User: The target is an Acinetobacter CdiI immunity protein domain-containing protein: MNNDQVPTISEWGEIDKFDYDLQYAFDKYIDKSIDDMVEMLRSSLMERAFELQYMPDKVFNYYILGLKNILK
The starting nanobody, numbered sequentially: DVQLVESGGGLVQPGGSLRLSCAASGDTSGILGVGWYRQAPGKQRELVATILSDGGTNYADSVKGRFTISRDNAKNTVYLQMNSLRPEDTAVYYCNALVLVGGPGLPFYWGQGTLVTVSS

Predicted structure:
């Protein structure tokens, strides 16, 4: 709600090199705001949902809170 | 947990129409979106249409202009109106809901499927 800041590298945390799903989400979303991602998320949310689910909790909460606000 | 029940499938001639229904029950307050998927024999399941909680819709190119997804909030039901049906639309149609739940993330819930056969 009060957190529009794009998640930082430290908020993504340490990414295990064998965690391919988390690495994929990181590569796609790092340095992207919810506003940068909104068109992709609205057009393909059902396909993208696993990307969100693999995020660390703080990163997940940033995108999901922003998405909920946009969808209201 | 959310339960989804599809209905409205059947046998129809090419050029005909069907309306599928996806009735949701249970804890529906967290639904972010509902999609219709289909799976024809020997094919991978494909997303056909989506409707998000704000009413936004998206369609696969193969069905644009022929299919319309809509929602009746009073009935917690999502519809797929299928017009100008073709034999290649023959498939089992599934609805699916993406739900935001506390802590565990974004589970999907699936219905049982309803068969649509388009044949002369």
């Amino acid at each position: 709600m009060n957190n529009d800041q794009v998640p930082t590298i430290s908020e993504w945390g340490e990414i295990d090199k064998f965690d391919y799903d988390l690495q994929y989400a990181f590569d796609k979303y790092i340095d992207k705001s919810i506003d940068d991602m909104v068109e992709m998320l609205r057009s393909s949310l059902m396909e993208r949902a696993f990307e969100l689910q693999y995020m660390p909790d703080k990163v997940f909460n940033y995108y999901i809170l922003g998405l909920k606000n946009i969808l209201k | 947990d959310v339960q989804l029940v599809e209905s409205g499938g059947g046998l129809v001639q090419p050029g005909g129409s069907l309306r599928l229904s996806c009735a949701a029950s249970g804890d529906t307050s967290g639904i972010l979106g509902v999609g219709w998927y289909r799976q024809a024999p020997g094919k991978q399941r494909e997303l056909v249409a989506t409707i998000l909680s704000d009413g936004g819709t998206n369609y696969a190119d193969s069905v644009k202009g022929r299919f319309t997804i809509s929602r009746d909030n009073a009935k917690n039901t999502v519809y797929l109106q299928m017009n100008s049906l073709r034999p290649e639309d023959t498939a089992v149609y599934y609805c699916n809901a993406l739900v935001l739940v506390g802590g565990p993330g974004l589970p999907f819930y699936w219905g049982q499927g309803t068969l649509v056969t388009v044949s002369s």
All structures and outcomes here are model predictions, untested by experiment.

In the binder's CDR3, Leu98 packs against target Leu45, Met46 and Ala49. L98S: keep or toss, on predicted binding?

Advisor: Toss; predicted binding worsens sharply, and no reliable pose emerges. Small, polar serine probably leaves this hydrophobic patch unfilled.

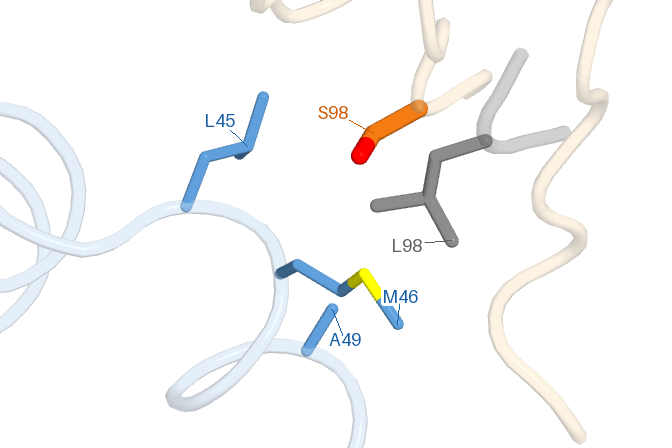
L98S beside target Leu45, Met46 and Ala49, with the old side chain gray, the new orange and the target blue. Here and below, any dashes link polar atoms that lie close in one sampled model; the text follows the consensus of the predictions, so the two can differ.

User: Binder Gly33, in CDR1, grazes target Met46. Is G33A's predicted effect on affinity enhancing, neutral or detrimental?

Advisor: Enhancing, so this variant becomes the template. Ala33 packs against Met46, and the binder's framework Leu47 now does too. The added methyl likely fills a small gap.

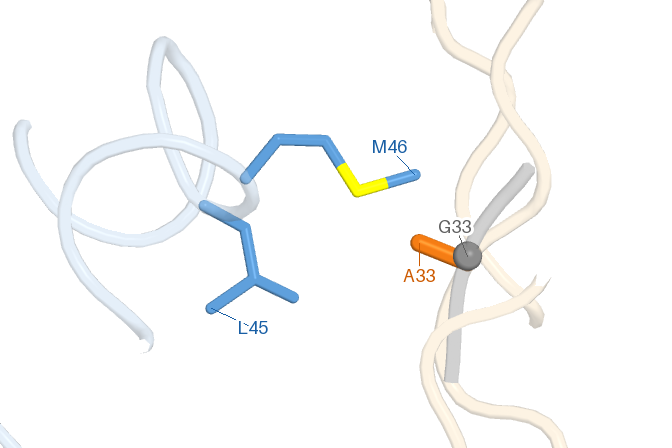
G33A beside target Leu45 and Met46.

User: Binder Leu52, in CDR2, rests on target Arg42, Leu45 and Leu71, and CDR3's Leu100 on target Ile64. Does L52F/L100M strengthen the modelled hold?

Advisor: No, predicted binding gets much weaker, with no dependable pose. A rigid ring may crowd position 52, though the two swaps aren't separated here.

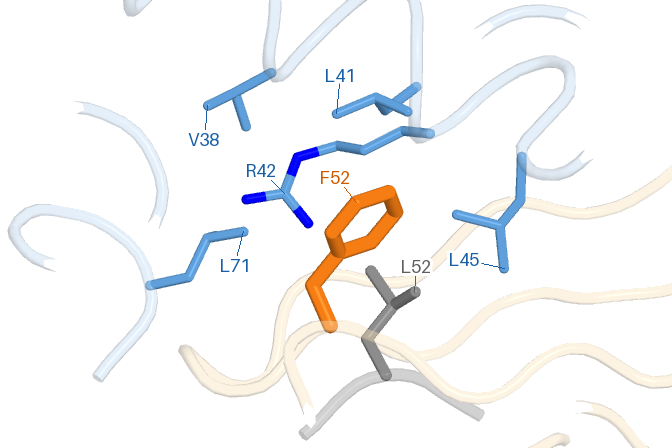
L52F amid target Val38, Leu41, Arg42, Leu45 and Leu71.

User: Binder Asp54, in CDR2, salt-bridges target Arg42 and lies against target Leu71. Does D54T cost any predicted binding?

Advisor: Yes, a great deal, and the model finds no convincing pose. Neutral threonine cannot form the salt bridge, which suggests that charge pair anchors CDR2.

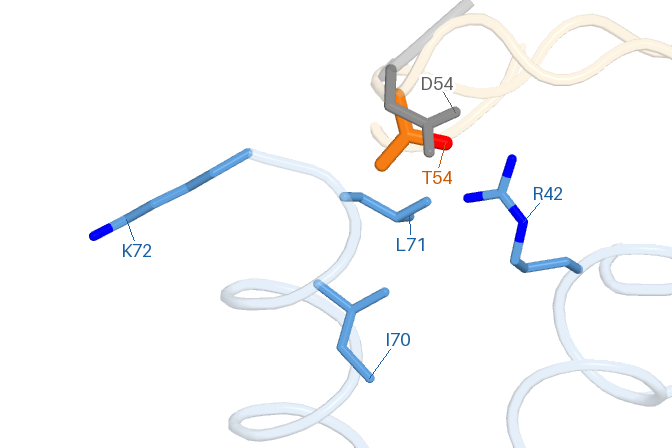
D54T, overlaid on the earlier pose, near target Arg42, Ile70, Leu71 and Lys72.

User: Binder Leu100 contacts target Ile64, while Phe108, also in CDR3, covers target Met46 and Ala49. L100M/F108L: keep or toss?

Advisor: Either; predicted binding is about the same, so the template stays. Met100 reaches target Ile64 and Lys68, while Leu108 only brushes Met46 and binder Leu47 loses that contact. Gains and losses may cancel. Methionine's apparent tolerance here points to Phe52 as the earlier problem.

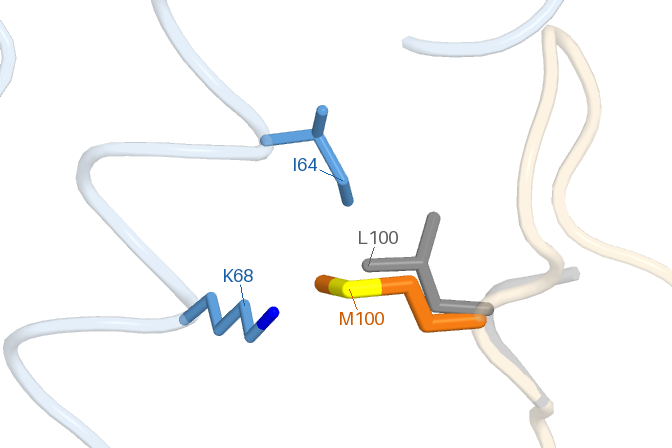
L100M beside target Ile64 and Lys68.

User: Binder Gly56, in CDR2, skims target Arg42. CDR3's Leu106 packs on target Ala49, Leu52, Gln53, Phe60 and Ile64, its backbone hydrogen-bonding to Gln53. How would you classify G56S/L106V?

Advisor: Detrimental to predicted affinity. Ser56 still skims Arg42, but Val106 retains only a faint touch on Gln53, although binder Leu32 gains target Ile64 and Lys68. Valine is probably too short for this pocket, but Ser56 may share the blame.

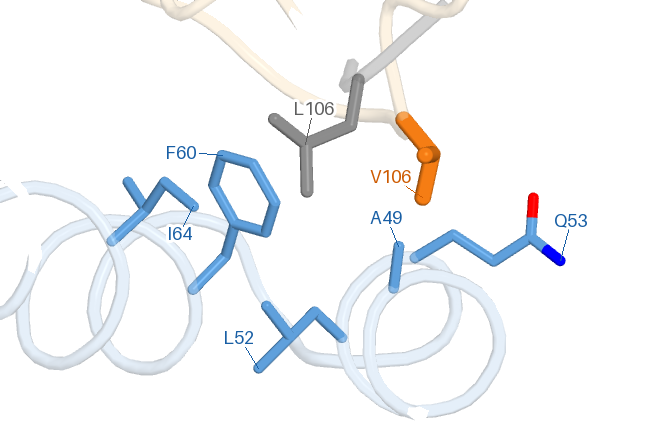
L106V with target Ala49, Leu52, Gln53, Phe60 and Ile64.

User: Binder Leu98 sits on target Leu45 and Ala49, and Leu100 on target Ile64. Does L98F/L100Y tighten the predicted grip?

Advisor: No, it is predicted to weaken greatly, leaving no trustworthy pose. Two aromatic rings may be more than the space against the target's helices can take.

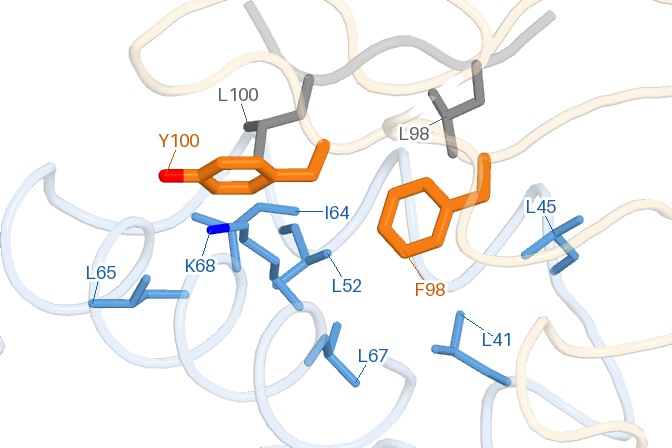
L98F/L100Y among target Leu45, Leu52, Ile64 and Lys68.

User: Binder Gly105, in CDR3, lightly touches target Phe60. Does G105S cost anything?

Advisor: No, it gains predicted binding and becomes the template. Ser105 only brushes target Gln53 and Phe60, but neighbouring binder Pro104 now packs on Phe60. Replacing flexible glycine may steady the loop.

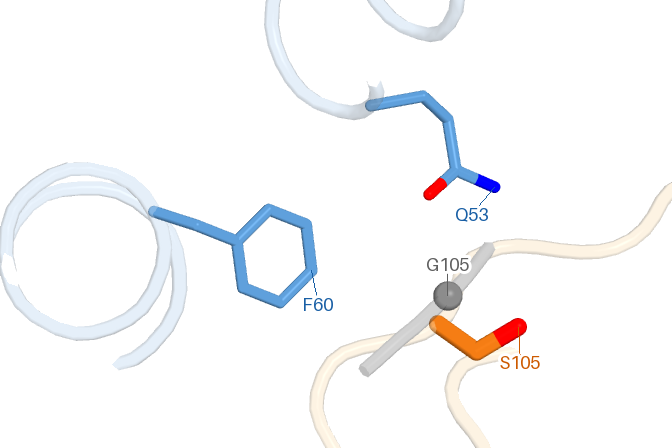
G105S near target Gln53 and Phe60.

User: Binder Leu98 still meets target Leu45 and Ala49. L98F alone: keep or toss?

Advisor: Toss; predicted binding falls steeply. Phe98 adds target Met46 and Ile64, yet binder Ala33 loses Met46, Pro104 loses target Phe60, and Leu106 loses target Leu52. The ring seems to win its contacts by displacing its neighbours. With serine also faring poorly, this site appears to need a leucine-sized hydrophobe.

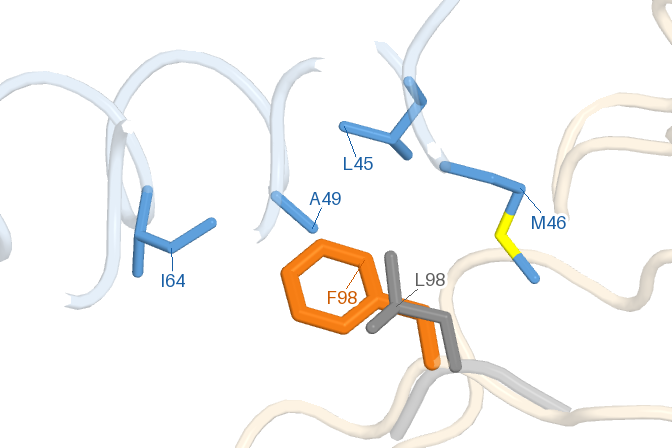
L98F against target Leu45, Met46, Ala49 and Ile64.

User: Binder Ser53, in CDR2, grazes target Leu71, and Pro104 lies on target Phe60. Is S53P/P104R enhancing, neutral or detrimental?

Advisor: Enhancing in the model, making this the template. Pro53 packs on Leu71. Arg104 keeps Phe60, salt-bridges target Asp57 and hydrogen-bonds to the backbone of target Gln53 and Met55. These gains plausibly outweigh binder Leu52 losing target Leu45 and Leu106 losing target Ile64, though neither swap can be credited alone.

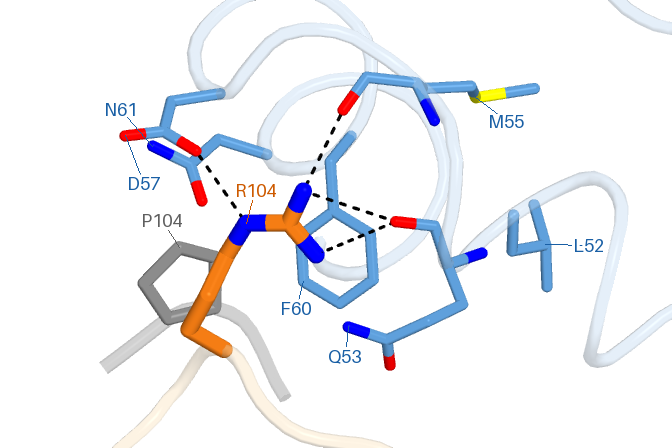
P104R with target Gln53, Met55, Asp57 and Phe60.

User: Binder Ala33 touches target Met46, and Leu100 spans target Phe60, Ile64 and Lys68. Does A33I/L100D strengthen the modelled hold?

Advisor: No, predicted binding gets weaker. Ile33 contacts target Leu45 as well as Met46, while Asp100 trades its hydrophobic packing for a salt bridge to Lys68. That may be a poor exchange, or isoleucine may crowd position 33.

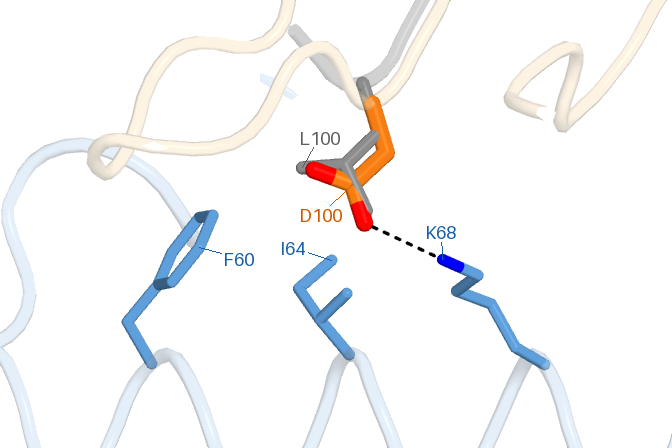
L100D beside target Phe60, Ile64 and Lys68.

User: Binder Ala33 rests on target Met46, and CDR3's Gly103 skims target Phe60 and Asn61. Is there a cost to A33S/G103K?

Advisor: Yes, much predicted binding is lost. Ser33 contacts target Leu45 instead, and Lys103 remains peripheral. Binder Leu47 leaves Met46, and binder Leu52 and Asp54 leave target Leu71. A hydroxyl may suit this greasy spot poorly, but losing the loop's glycine could also matter.

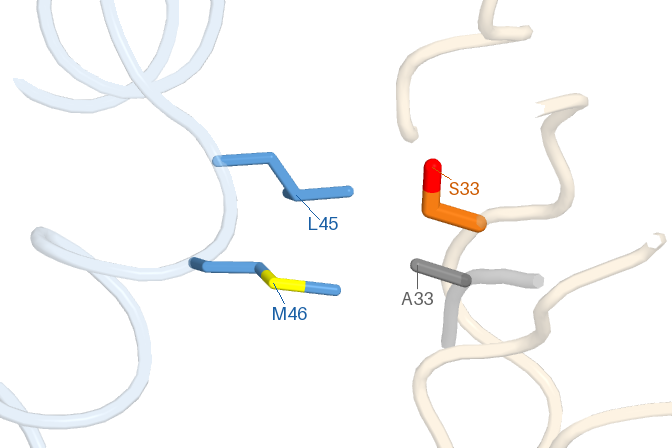
A33S near target Leu45 and Met46.

User: Binder Thr28, in CDR1, has no lasting contact with the target. T28I: keep or toss?

Advisor: Either; predicted binding is essentially unaffected, and the template stands. Ile28 makes no lasting contact either, which likely explains it.

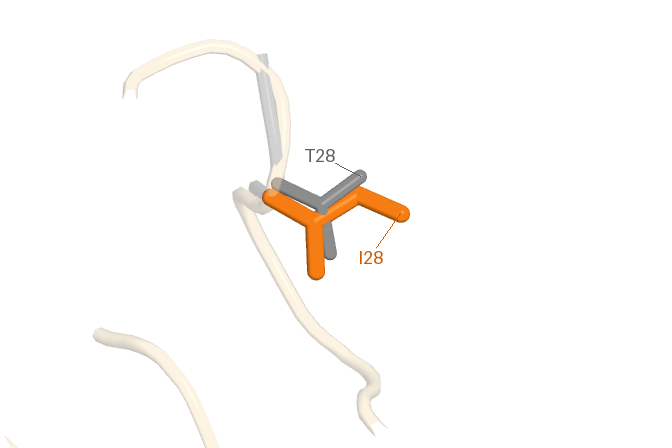
T28I, with no target residue close enough to draw.

User: Binder Leu32, in CDR1, brushes target Leu45, Ile64, Lys68 and Leu71, and Ser105 brushes target Gln53. Where does L32Y/S105H fall?

Advisor: Strongly detrimental, by prediction. Tyr32 hydrogen-bonds to Ile64's backbone and packs on target Ile64, Leu67 and Lys68, while His105 stays marginal. Binder Ala33 and Leu47 lose target Met46, however, and binder Leu52 loses Leu71. Tyrosine may lever the interface out of register, though it isn't tested alone.

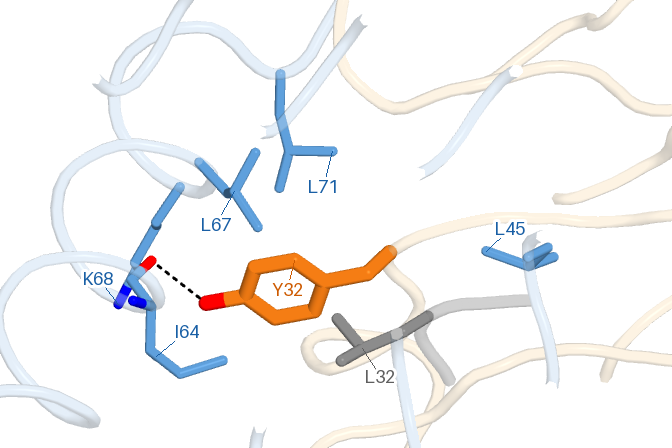
L32Y among target Leu45, Ile64, Leu67, Lys68 and Leu71.

User: Binder Gly35, in CDR1, just reaches target Met46, and Gly103 grazes target Phe60 and Asn61. Does G35Y/G103H improve the predicted hold?

Advisor: No, modelled binding gets far weaker, and the pose moves. Tyr35 packs on target Leu45 and hydrogen-bonds to the backbone of target Leu41, Ser44 and Leu45, while His103 adds little. Binder Ala33 and Leu47 come off Met46, and binder Leu52 off target Leu71. Probably the ring only fits by repositioning the binder.

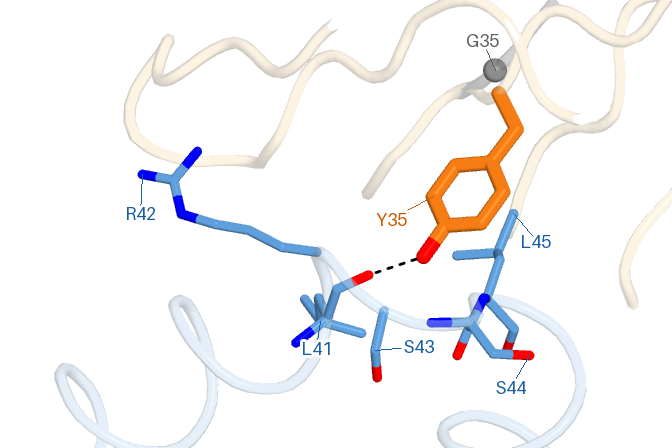
G35Y near target Leu41, Arg42, Ser44 and Leu45, with the old binder overlaid on the new pose.

User: Binder Leu32 lightly meets target Leu45, Ile64, Lys68 and Leu71, and Leu98 packs on target Leu45 and Ala49. Does L32Y/L98Y cost us anything?

Advisor: Yes, predicted binding drops heavily, and no credible pose remains. This fits the likely crowding from earlier rings at both positions.

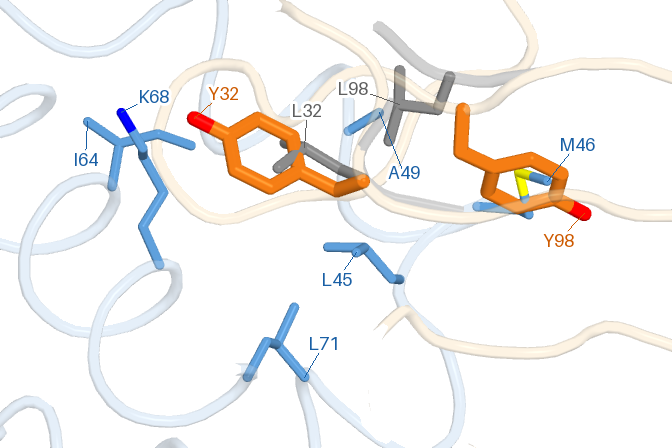
L32Y/L98Y, overlaid on the earlier pose, near target Leu45, Met46, Ala49 and Ile64.

User: Binder Pro107, in CDR3, makes no persistent target contact. P107K: keep or toss?

Advisor: Toss; predicted binding is far worse. Lys107 makes none either, so direct contacts don't explain it. Binder Ala33 and Leu47 lose target Met46, and Leu100 loses target Ile64, suggesting that proline holds the loop in shape.

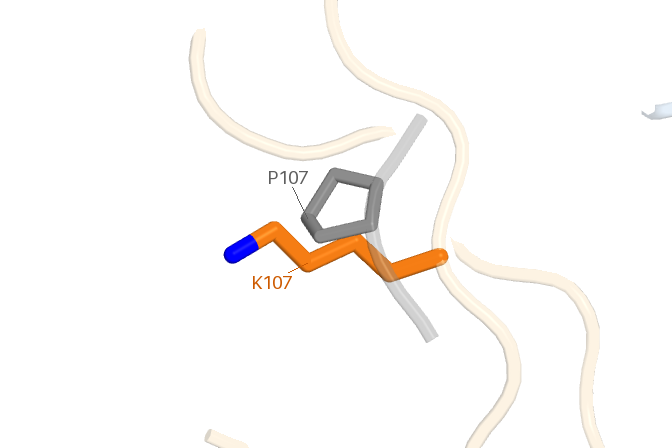
P107K, with no target residue close enough to draw.

User: In CDR2, binder Thr50 packs on target Met46, and Leu52 on target Arg42 and Leu71. How would you class T50S/L52M?

Advisor: Severely detrimental to computed affinity. Ser50 gives up Met46 and hydrogen-bonds to Arg42's backbone, while Met52 exchanges Leu71 for target Leu41. Binder Ala33 and Leu47 also lose Met46, and Asp54 loses Leu71. The original branched side chains probably fit better, though their shares are unresolved.

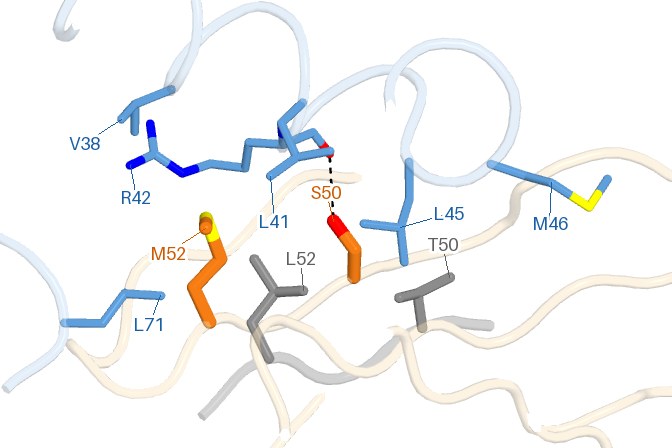
T50S/L52M among target Leu41, Arg42, Met46 and Leu71.

User: Binder Ala33 sits against target Met46. Does A33M strengthen the modelled hold?

Advisor: No, predicted binding gets much weaker. Met33 reaches target Leu41 and Leu45 instead. Binder Leu47 loses Met46, binder Leu52 loses target Leu71, and Asp54's salt bridge to target Arg42 breaks. Alanine seems to fill a gap that glycine leaves open and longer side chains overfill.

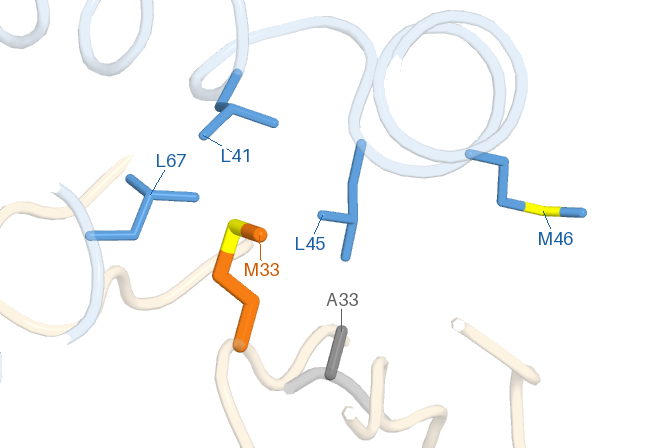
A33M with target Leu41, Leu45, Met46 and Leu67.

User: Which design comes out best overall?

Advisor: The template carrying G33A/S53P/P104R/G105S. It is predicted to bind far better than the start, with moderate confidence in the interface.

Its sequence is: DVQLVESGGGLVQPGGSLRLSCAASGDTSGILAVGWYRQAPGKQRELVATILPDGGTNYADSVKGRFTISRDNAKNTVYLQMNSLRPEDTAVYYCNALVLVGGRSLPFYWGQGTLVTVSS

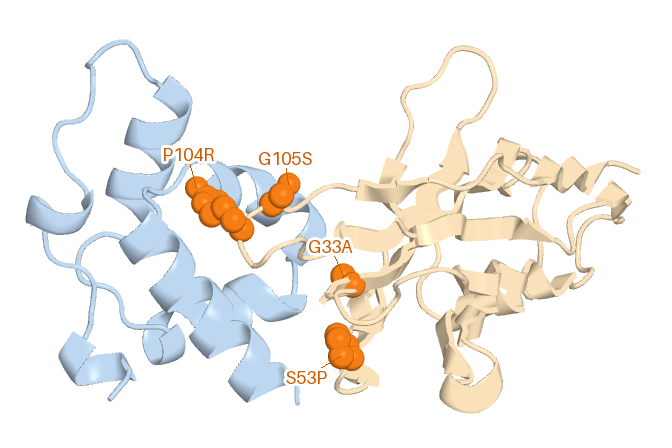
The final complex, target pale blue and binder pale orange, with side chains changed from the start as orange spheres.

User: What does this target want from a binder?

Advisor: The predictions favor closely fitted hydrophobic side chains, flanked by charge pairs. Binder Ala33, Leu47, Thr50 and Phe108 surround target Met46, and Leu98 covers target Leu45 and Ala49. Leu100 and Leu106 extend that surface around target Phe60, with methionine apparently tolerated at 100.

On one flank, the models favor binder Asp54 pairing with target Arg42, supported by Leu52 and Pro53 on target Leu71 and by Asn58 hydrogen-bonding to the target backbone. On the other, binder Arg104 pairs with target Asp57, while Ser105 and Pro107 probably shape the loop.

They disfavor serine or a ring at binder position 98, a long side chain at 33, and losing Asp54 or Pro107. From paired swaps only, they also caution against rings at 32, 35 and 52, aspartate at 100 and a shorter residue at 106. New contacts rarely seem to pay when they disturb the existing packing on target Met46 and Leu71.